# Changing a minibinder against a bacterial GTP cyclohydrolase 1 type 2 homolog

A tryptophan lies on a helix of the target, its broad, flat ring offering a binder one of the largest greasy surfaces at this site. Valines from the same helix surround it, an arginine adds positive charge, and nearby loops contribute more greasy side chains and some exposed backbone. The target is GTP cyclohydrolase 1 type 2 homolog, from Bacteria, and the binder is a minibinder of 63 residues. Structures and binding effects alike are computed here, not measured, so whether any of these designs really binds is unknown.

Target sequence: MTIQDVYNKIDQAAPFSLAMEFDNPGLLVGDPSEEVNGALVALDVTDEVISEAVSRGANLIVTHHPVIYSPLKRVTSDLLVWKLVRENLSVISAHTNLDIARGGVNDILAEKLALSGVETLPPDHMVRVGTVERGMTPPEFAYYVKRMLELPAVRYCDGGQAVERVAVCGGSGGSCLEEVIASGAQAFVTGDVKHSVMLEAVHRGITLIDAGHYGTEHHVLGYLSGLVRDALGGDAVAIARSDADPATVI

Starting binder sequence: SDEDLSPEEQQRELIFFIKIFRILIQQNKDEKYKKILDERVKNGITLKEKKALIAEYQEELDQ

Modelled complex:
């Protein structure tokens, strides 16, 4: 099985053409014709994930976040790309295409929160909206999110409305606030929320929960690992043990 | 120095720098340099010639 076979399996489930225009998903390092000896799945490429891949004899890393966000003018020895090429490692990243895709990041996030009647929001169909089993106050909903996502903490601001209709967007979804308001949701669950976005949410009557970038996305790794395993027809796939939230909450 | 490397070491370095160059070309969507590199690899490029071509391209990107 080749790198191209893994790429094609991911493309079938989460078409790379779904990705936002600014995005850089796909085969970012490597040659599509190379045989896959083993694969490691992680949210990000890090020094620790590279070391783990080498120690396991894996030659493919599959991530959610692109190892190259913006076009490189230079590749110097301090960059992860340099290390990847030196170690003969390939990288495929499924990013906003996986956020948008059915069964991807945001569907899994909605499922983790036990939302029903889940639908996507225009224009990008990235944000999911659904209904909690029973209505909650904003503080009750914040505790619910913390519990359901198994997090040590969340940050939230109180929108002043009972919560029944909930929008979710994993990662840094604060820019989607207008879509959330237009949907009629009373609450929005996302990560990496700026102070100004929280002020706007309160002003507009939205309870906004910041459950962290890692906390809202990492559950997709099981799904992504399953796609890679199906492509390879075997057990030469693992989720990186070194995959971890870089942030610590005290 | 390239001259201090064995033939086998020179080949490994050549392969490495070709891969780096292809990544740069891909990320900048540069069809001109893609064609140049493909032709020179096909016709047999040395490690020294490859490093010179990369340096030229990097200088162009800095502009």
């Amino acid at each position: 099985m080749t790198i191209q076979d893994v790429y094609n399996k991911i493309d079938q489930a989460a078409p790379f053409s779904l990705a936002m225009e600014f995005d850089n998903p796909g085969l970012l390092v490597g040659d599509p014709s190379e045989e896959v000896n083993g694969a490691l799945v992680a949210l990000d490429v890090t020094d620790e994930v590279i070391s783990e891949a080498v120690s396991r004899g894996a030659n493919l890393i599959v991530t959610h976040h692109p190892v190259i966000y913006s076009p490189l003018k230079r590749v110097t020895s301090d960059l992860l790309v340099w290390k990847l090429v030196r170690e003969n490692l390939s990288v495929i990243s499924a990013h906003t295409n996986l956020d948008i895709a059915r069964g991807g990041v945001n569907d899994i996030l909605a499922e983790k929160l036990a939302l029903s009647g889940v639908e996507t929001l225009p224009p990008d169909h990235m944000v999911r909206v659904g209904t909690v089993e029973r209505g909650m106050t904003p503080p009750e909903f914040a505790y619910y999110v913390k519990r359901m996502l198994e997090l040590p903490a969340v940050r939230y601001c109180d929108g002043g409305q009972a919560v029944e209709r909930v929008a979710v967007c994993g990662g840094s979804g604060g820019s989607c606030l207008e879509e959330v308001i237009a949907s009629g949701a009373q609450a929005f669950v996302t990560g990496d929320v700026k102070h100004s976005v929280m002020l706007e949410a309160v002003h507009r009557g939205i309870t906004l929960i910041d459950a962290g970038h890692y906390g809202t996305e990492h559950h997709v790794l099981g799904y992504l690992s399953g796609l890679v395993r199906d492509a390879l027809g075997g057990d030469a796939v693992a989720i990186a043990r070194s995959d971890a939230d870089p942030a610590t909450v005290i | 120095s390239d001259e201090d490397l064995s033939p086998e070491e020179q080949q490994r370095e050549l392969i490495f720098f070709i891969k780096i160059f292809r990544i740069l070309i891909q990320q900048n969507k540069d069809e001109k340099y893609k064609k140049i590199l493909d032709e020179r690899v096909k016709n047999g490029i040395t490690l020294k010639e490859k490093k010179a071509l990369i340096a030229e391209y990097q200088e162009e990107l800095d502009q």

That tryptophan is the target's W82. The binder meets it with F16 on its first helix, which supplies most of the interface: E13, K19, I20, I23, L24, Q26, Q27 and N28 also touch the target. Q58, L61 and D62 on the third helix reach the target's K73 and R74. The starting binder is the first "current lead", and each mutant below is compared with the lead of its moment.

1. What does I23→M do, when the binder's I23 lies against the target's V29 and V81? The mutant comes out behind in the prediction, by a plain margin, and the lead stays as it is. M23 still touches V29 and V81, so the contacts don't explain the loss. Methionine is longer and more flexible than isoleucine, and may simply fit less neatly here.

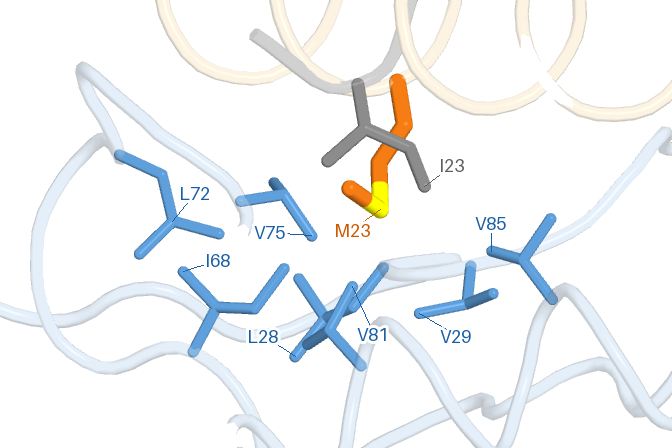
The I23→M mutation, with the old side chain in gray, the new one in orange and target residues including V29 and V81 in blue. Here and below, any dashes link polar atoms that lie close in one sampled model; only those that persist from model to model count as bonds in the text.

2. The binder's I20 nestles against the target's V75 and V85. How does the lead respond to I20→Y? This mutant is predicted to bind much more weakly, and it is set aside. The model reaches no binding arrangement it can trust, so there are no new contacts to read. The likely problem is size: tyrosine's ring is far bulkier than isoleucine.

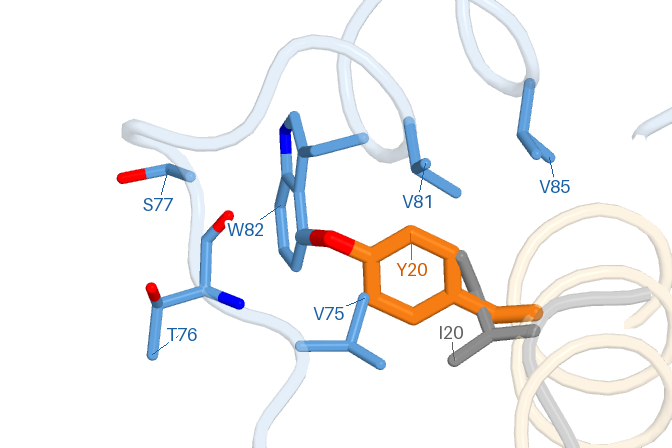
The I20→Y mutation, shown with target residues including V75, W82 and V85.

3. Can K19→Y stand in for a lysine that both lies along the target's V85 and hydrogen-bonds to its N88? The mutation is predicted to impair binding severely, so K19 remains. Again the modelled pose is too uncertain to yield contacts. Tyrosine gives up lysine's charge and slim, flexible chain for a rigid ring, which probably serves this pair of neighbors less well.

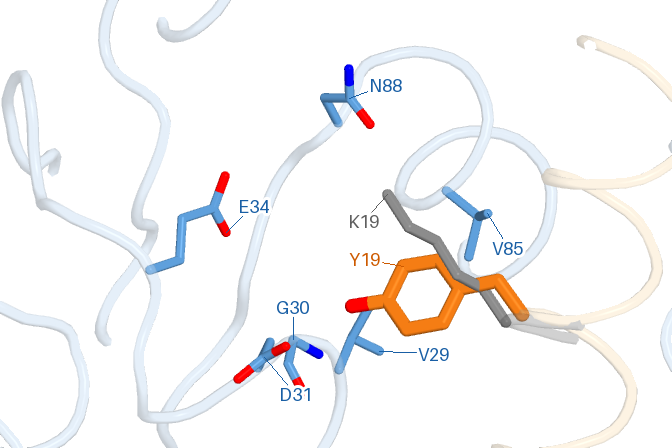
The K19→Y mutation, shown with target residues including V85 and N88.

4. What becomes of the interface with E13→V, given that the binder's E13 forms a salt bridge with the target's R86? The mutant falls far behind in the prediction, and the lead keeps its glutamate. No reliable pose emerges. Valine has no charge, so it cannot pair with R86, and that missing partnership is the likeliest reason.

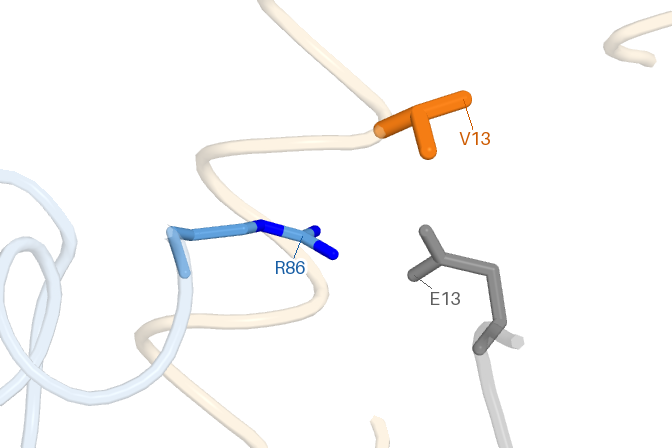
The E13→V mutation, laid onto the earlier design's pose, with the target's R86.

5. The binder's Q27 hydrogen-bonds to the target's N24 while resting on I68 and P71. Does Q27→H suit the same spot? Binding is predicted to be much weaker, and the mutation is not kept. With no dependable pose, the fate of each contact is unknown. Histidine is polar too, but its ring is stiffer than glutamine's chain and may not serve both the polar and the greasy neighbors.

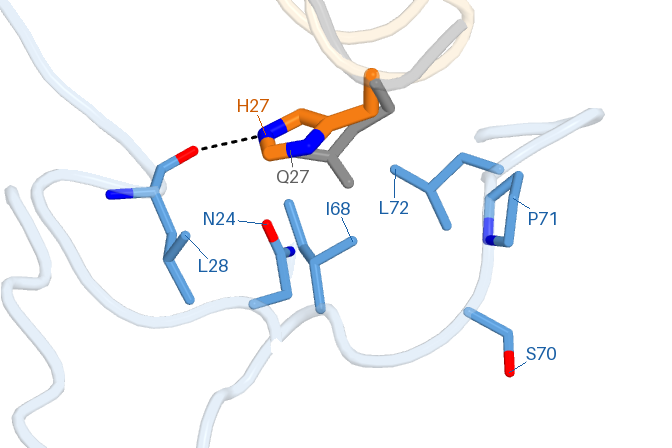
The Q27→H mutation, shown with target residues including N24, I68 and P71.

6. What follows from E39→T, on the binder's second helix, where E39 has no steady contact with the target? The prediction puts this mutant level with the current lead, which stays unchanged. T39 makes no steady contact either. A residue this remote from the target would be expected to have little direct say in binding.

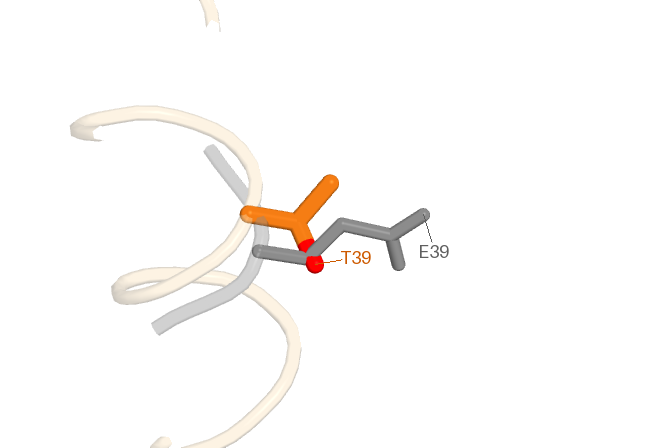
The E39→T mutation, with no target residue close enough to be drawn.

7. How does I20→L compare, at the position where I20 touches the target's V75 and V85? It is predicted to bind about as tightly as the lead, and is not carried forward. L20 keeps both valines and adds W82, but elsewhere the backbone hydrogen bond from the binder's L61 to the target's K73 disappears. The gain and the loss may offset each other. Leucine is also close to isoleucine in size and greasiness, unlike the tyrosine tried here before.

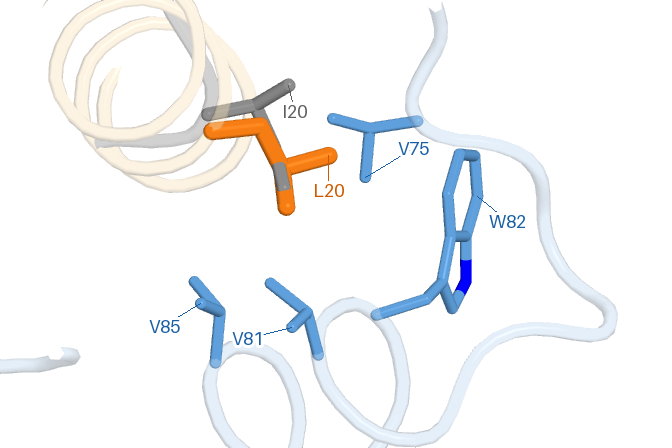
The I20→L mutation, shown with the target's V75, V81, W82 and V85.

8. What if two contact residues change together, as F16→D/I23→V? The binder's F16 covers the target's W82, V85 and R86, while I23 meets V29 and V81. The double mutant is predicted to bind far more weakly, and neither mutation is kept. The model offers no trustworthy pose. Aspartate puts a small, charged group where a greasy ring had been, a plausible cause, but this pair alone cannot divide the blame.

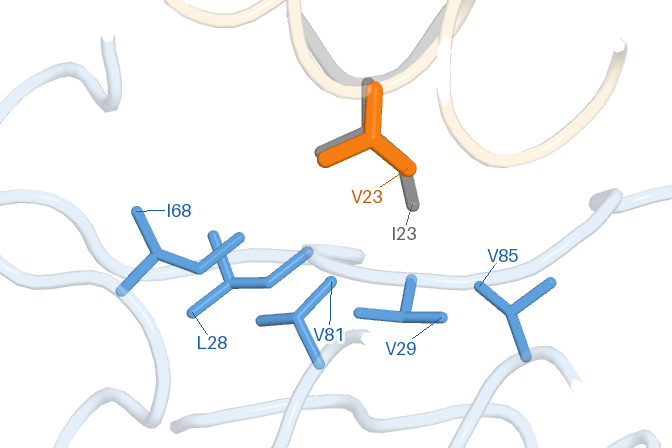
The I23→V mutation from the double mutant, shown with target residues including V29 and V81.

9. The binder's L24 touches the target's L72, K73, R74 and V75. What does L24→M change? The mutant comes out ahead in the prediction and becomes the current lead, so M24 is carried forward. Curiously, M24 keeps only the contact with V75. Fewer contacts would not suggest a gain, so the contacts leave this result unexplained.

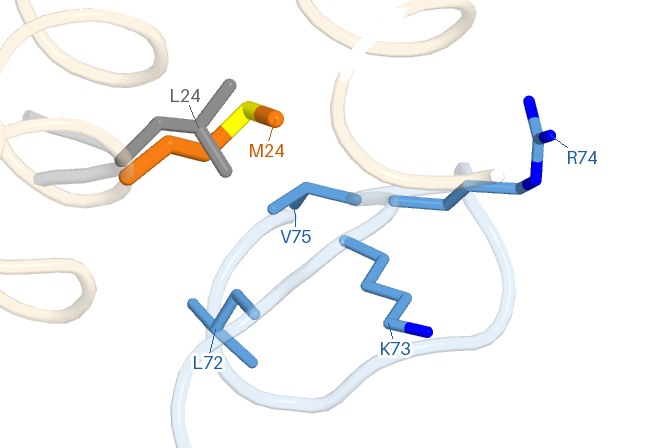
The L24→M mutation, shown with the target's L72, K73, R74 and V75.

10. Does anything shift with I18→T/Y57→F, two mutations at binder positions without steady target contacts, one on the first helix and one on the third? Together they are predicted to improve binding, and both join the lead beside M24. Neither new residue gains a steady contact. The cause may lie within the binder itself, but the contacts don't show it, and the pair gives no way to credit one mutation over the other.

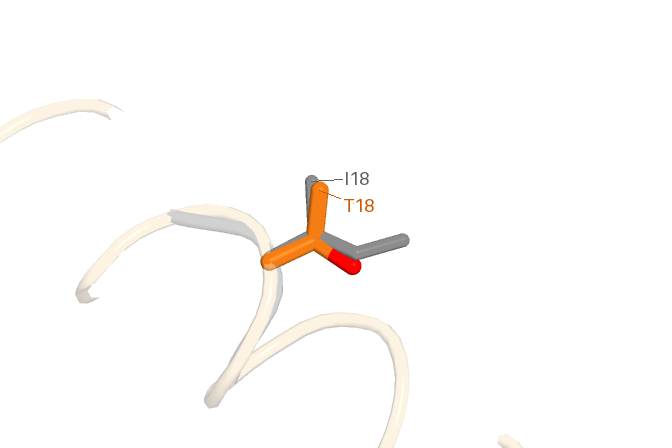
The I18→T mutation from the double mutant, with no target residue close enough to be drawn.

11. What does a single added hydroxyl do in F16→Y, where the binder's F16 lies against the target's W82, V85 and R86? Predicted binding drops sharply, and phenylalanine stays. Y16 keeps V85 and R86 but loses W82. I20 picks up a contact with W82, while the hydrogen bond from Q26 to the backbone of the target's L27 is lost. The added polar group is probably unwelcome beside greasy W82.

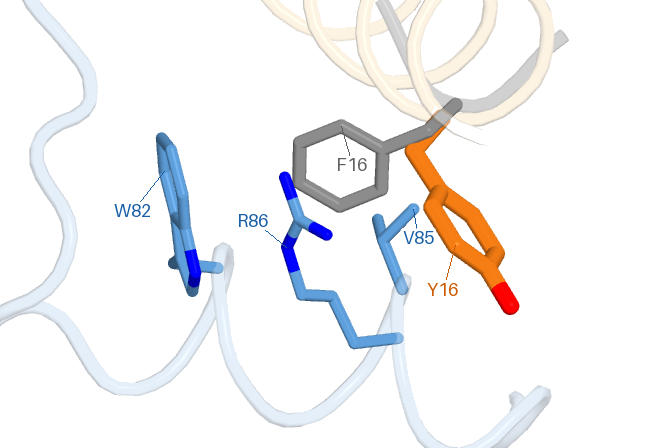
The F16→Y mutation, shown with the target's W82, V85 and R86.

12. How does the lead take M24→K, with M24 resting on the target's V75? The mutant is predicted to bind far more weakly, and M24 stays. No confident arrangement comes out of the model. Lysine brings a positive charge to a greasy contact that has the target's own positive K73 and R74 close by, so repulsion is a reasonable suspicion.

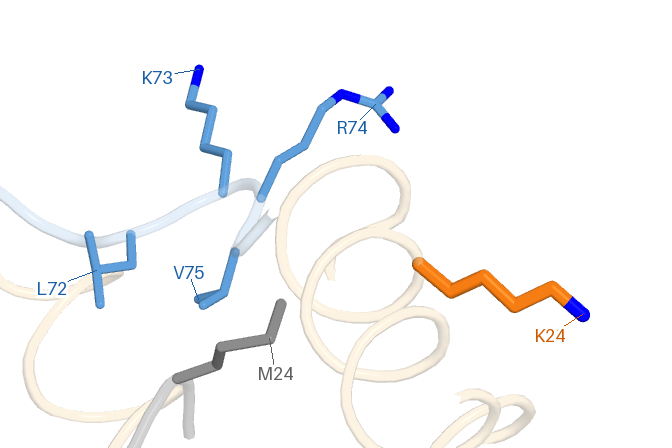
The M24→K mutation, laid onto the earlier design's pose, with the target's L72, K73, R74 and V75.

13. What comes of I23→W/Q58→D, when I23 touches the target's V29 and V81 and Q58 lies along its R74? This double mutant ends up far behind in the prediction, and the lead keeps both original residues. The pose is too uncertain to supply contacts. Tryptophan is much larger than isoleucine and may not fit, but the two mutations came together, so their shares cannot be separated.

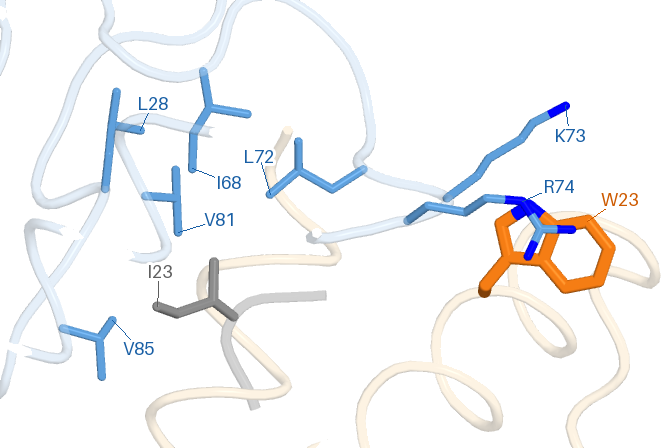
The I23→W mutation from the double mutant, laid onto the earlier design's pose, with target residues including L28, I68 and V81.

14. And I23→V by itself, at the position where I23 meets V29 and V81 of the target? The prediction finds it about equal to the lead, which keeps isoleucine. V23 makes only light contact, spread over the target's L28, V29, I68, L72 and V81. Valine is slightly smaller but just as greasy, which may be why it is tolerated. This also makes F16→D the likelier culprit in the earlier pair, although that pair was modelled in an earlier lead.

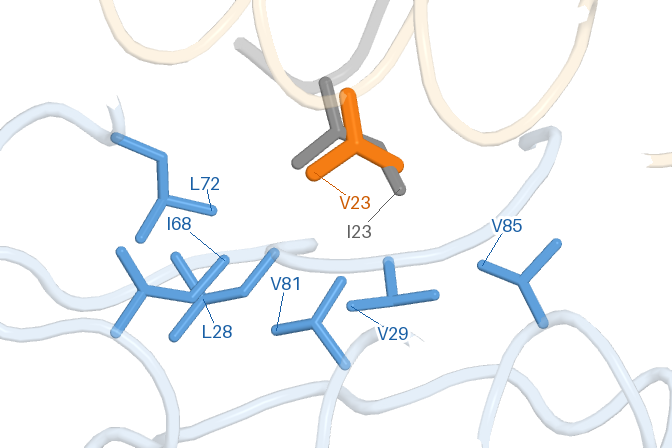
The I23→V mutation, shown with target residues including L28, V29 and V81.

15. Can K50→L matter, on the binder's third helix, where K50 has no steady contact with the target? The mutant is predicted to bind more tightly, and L50 enters the lead. L50 itself still touches nothing on the target, but Q58, on the same helix, gains a hydrogen bond to the backbone of the target's K73. That bond may contribute, though how a change at position 50 brings it about is not clear from the contacts.

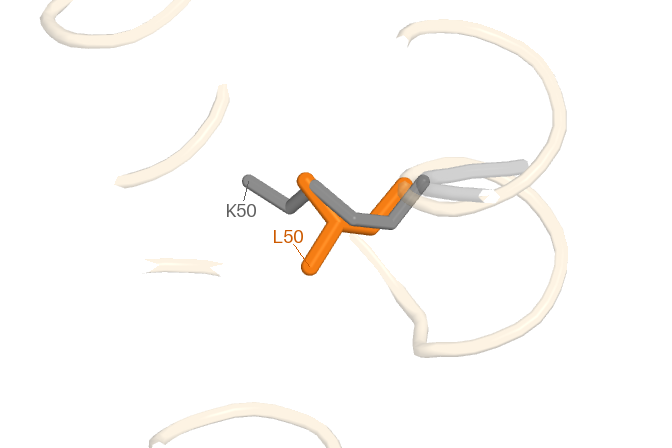
The K50→L mutation, with no target residue close enough to be drawn.

16. What does one more carbon bring in N28→Q, given that the binder's N28 hydrogen-bonds to the backbone of the target's L72? The mutant is predicted to bind about as well as the lead, and N28 is retained. Q28 keeps that hydrogen bond and also touches P71, which Q27 now reaches as well. The added contacts seem to bring no predicted benefit, perhaps because the main polar link was already in place.

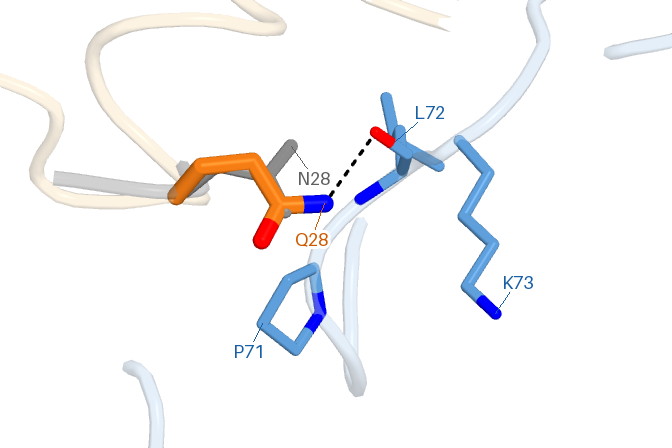
The N28→Q mutation, shown with the target's P71, L72 and K73.

The best design overall is therefore the lead carrying L24→M, I18→T, Y57→F and K50→L. It is predicted to bind far more tightly than the starting binder, and its modelled interface is confident.

Final binder sequence: SDEDLSPEEQQRELIFFTKIFRIMIQQNKDEKYKKILDERVKNGITLKELKALIAEFQEELDQ

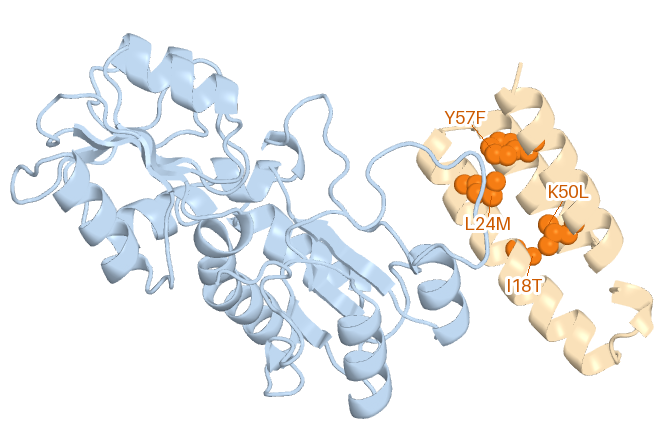
The whole final complex, with the target in pale blue, the binder in pale orange and the side chains that differ from the start as orange spheres.

What does this target want from a binder? The predictions favor a first helix that carries most of the interface. Against W82, V85 and R86, position 16 favors a purely greasy aromatic ring: phenylalanine outranks tyrosine, and aspartate fares badly in a pair. Position 13 favors a negative charge for R86, and position 19 favors lysine over tyrosine beside V85 and N88.

Positions 20 and 23 favor mid-sized greasy side chains. Leucine matches isoleucine at 20, and valine matches it at 23, where methionine is somewhat worse. Tyrosine is too much at 20, and tryptophan may be at 23, though it was tried only alongside Q58→D. Position 24 favors methionine over leucine, and a positive charge there is best avoided. Position 27 favors glutamine over histidine, while 28 accepts either asparagine or glutamine, both able to hold the backbone of L72.

On the third helix, Q58, L61 and D62 meet K73 and R74, but no mutation tests them singly, so their importance remains an inference. Finally, residues away from the target deserve attention too: K50→L and the pair I18→T/Y57→F are predicted to help without touching it, for reasons the contacts do not reveal.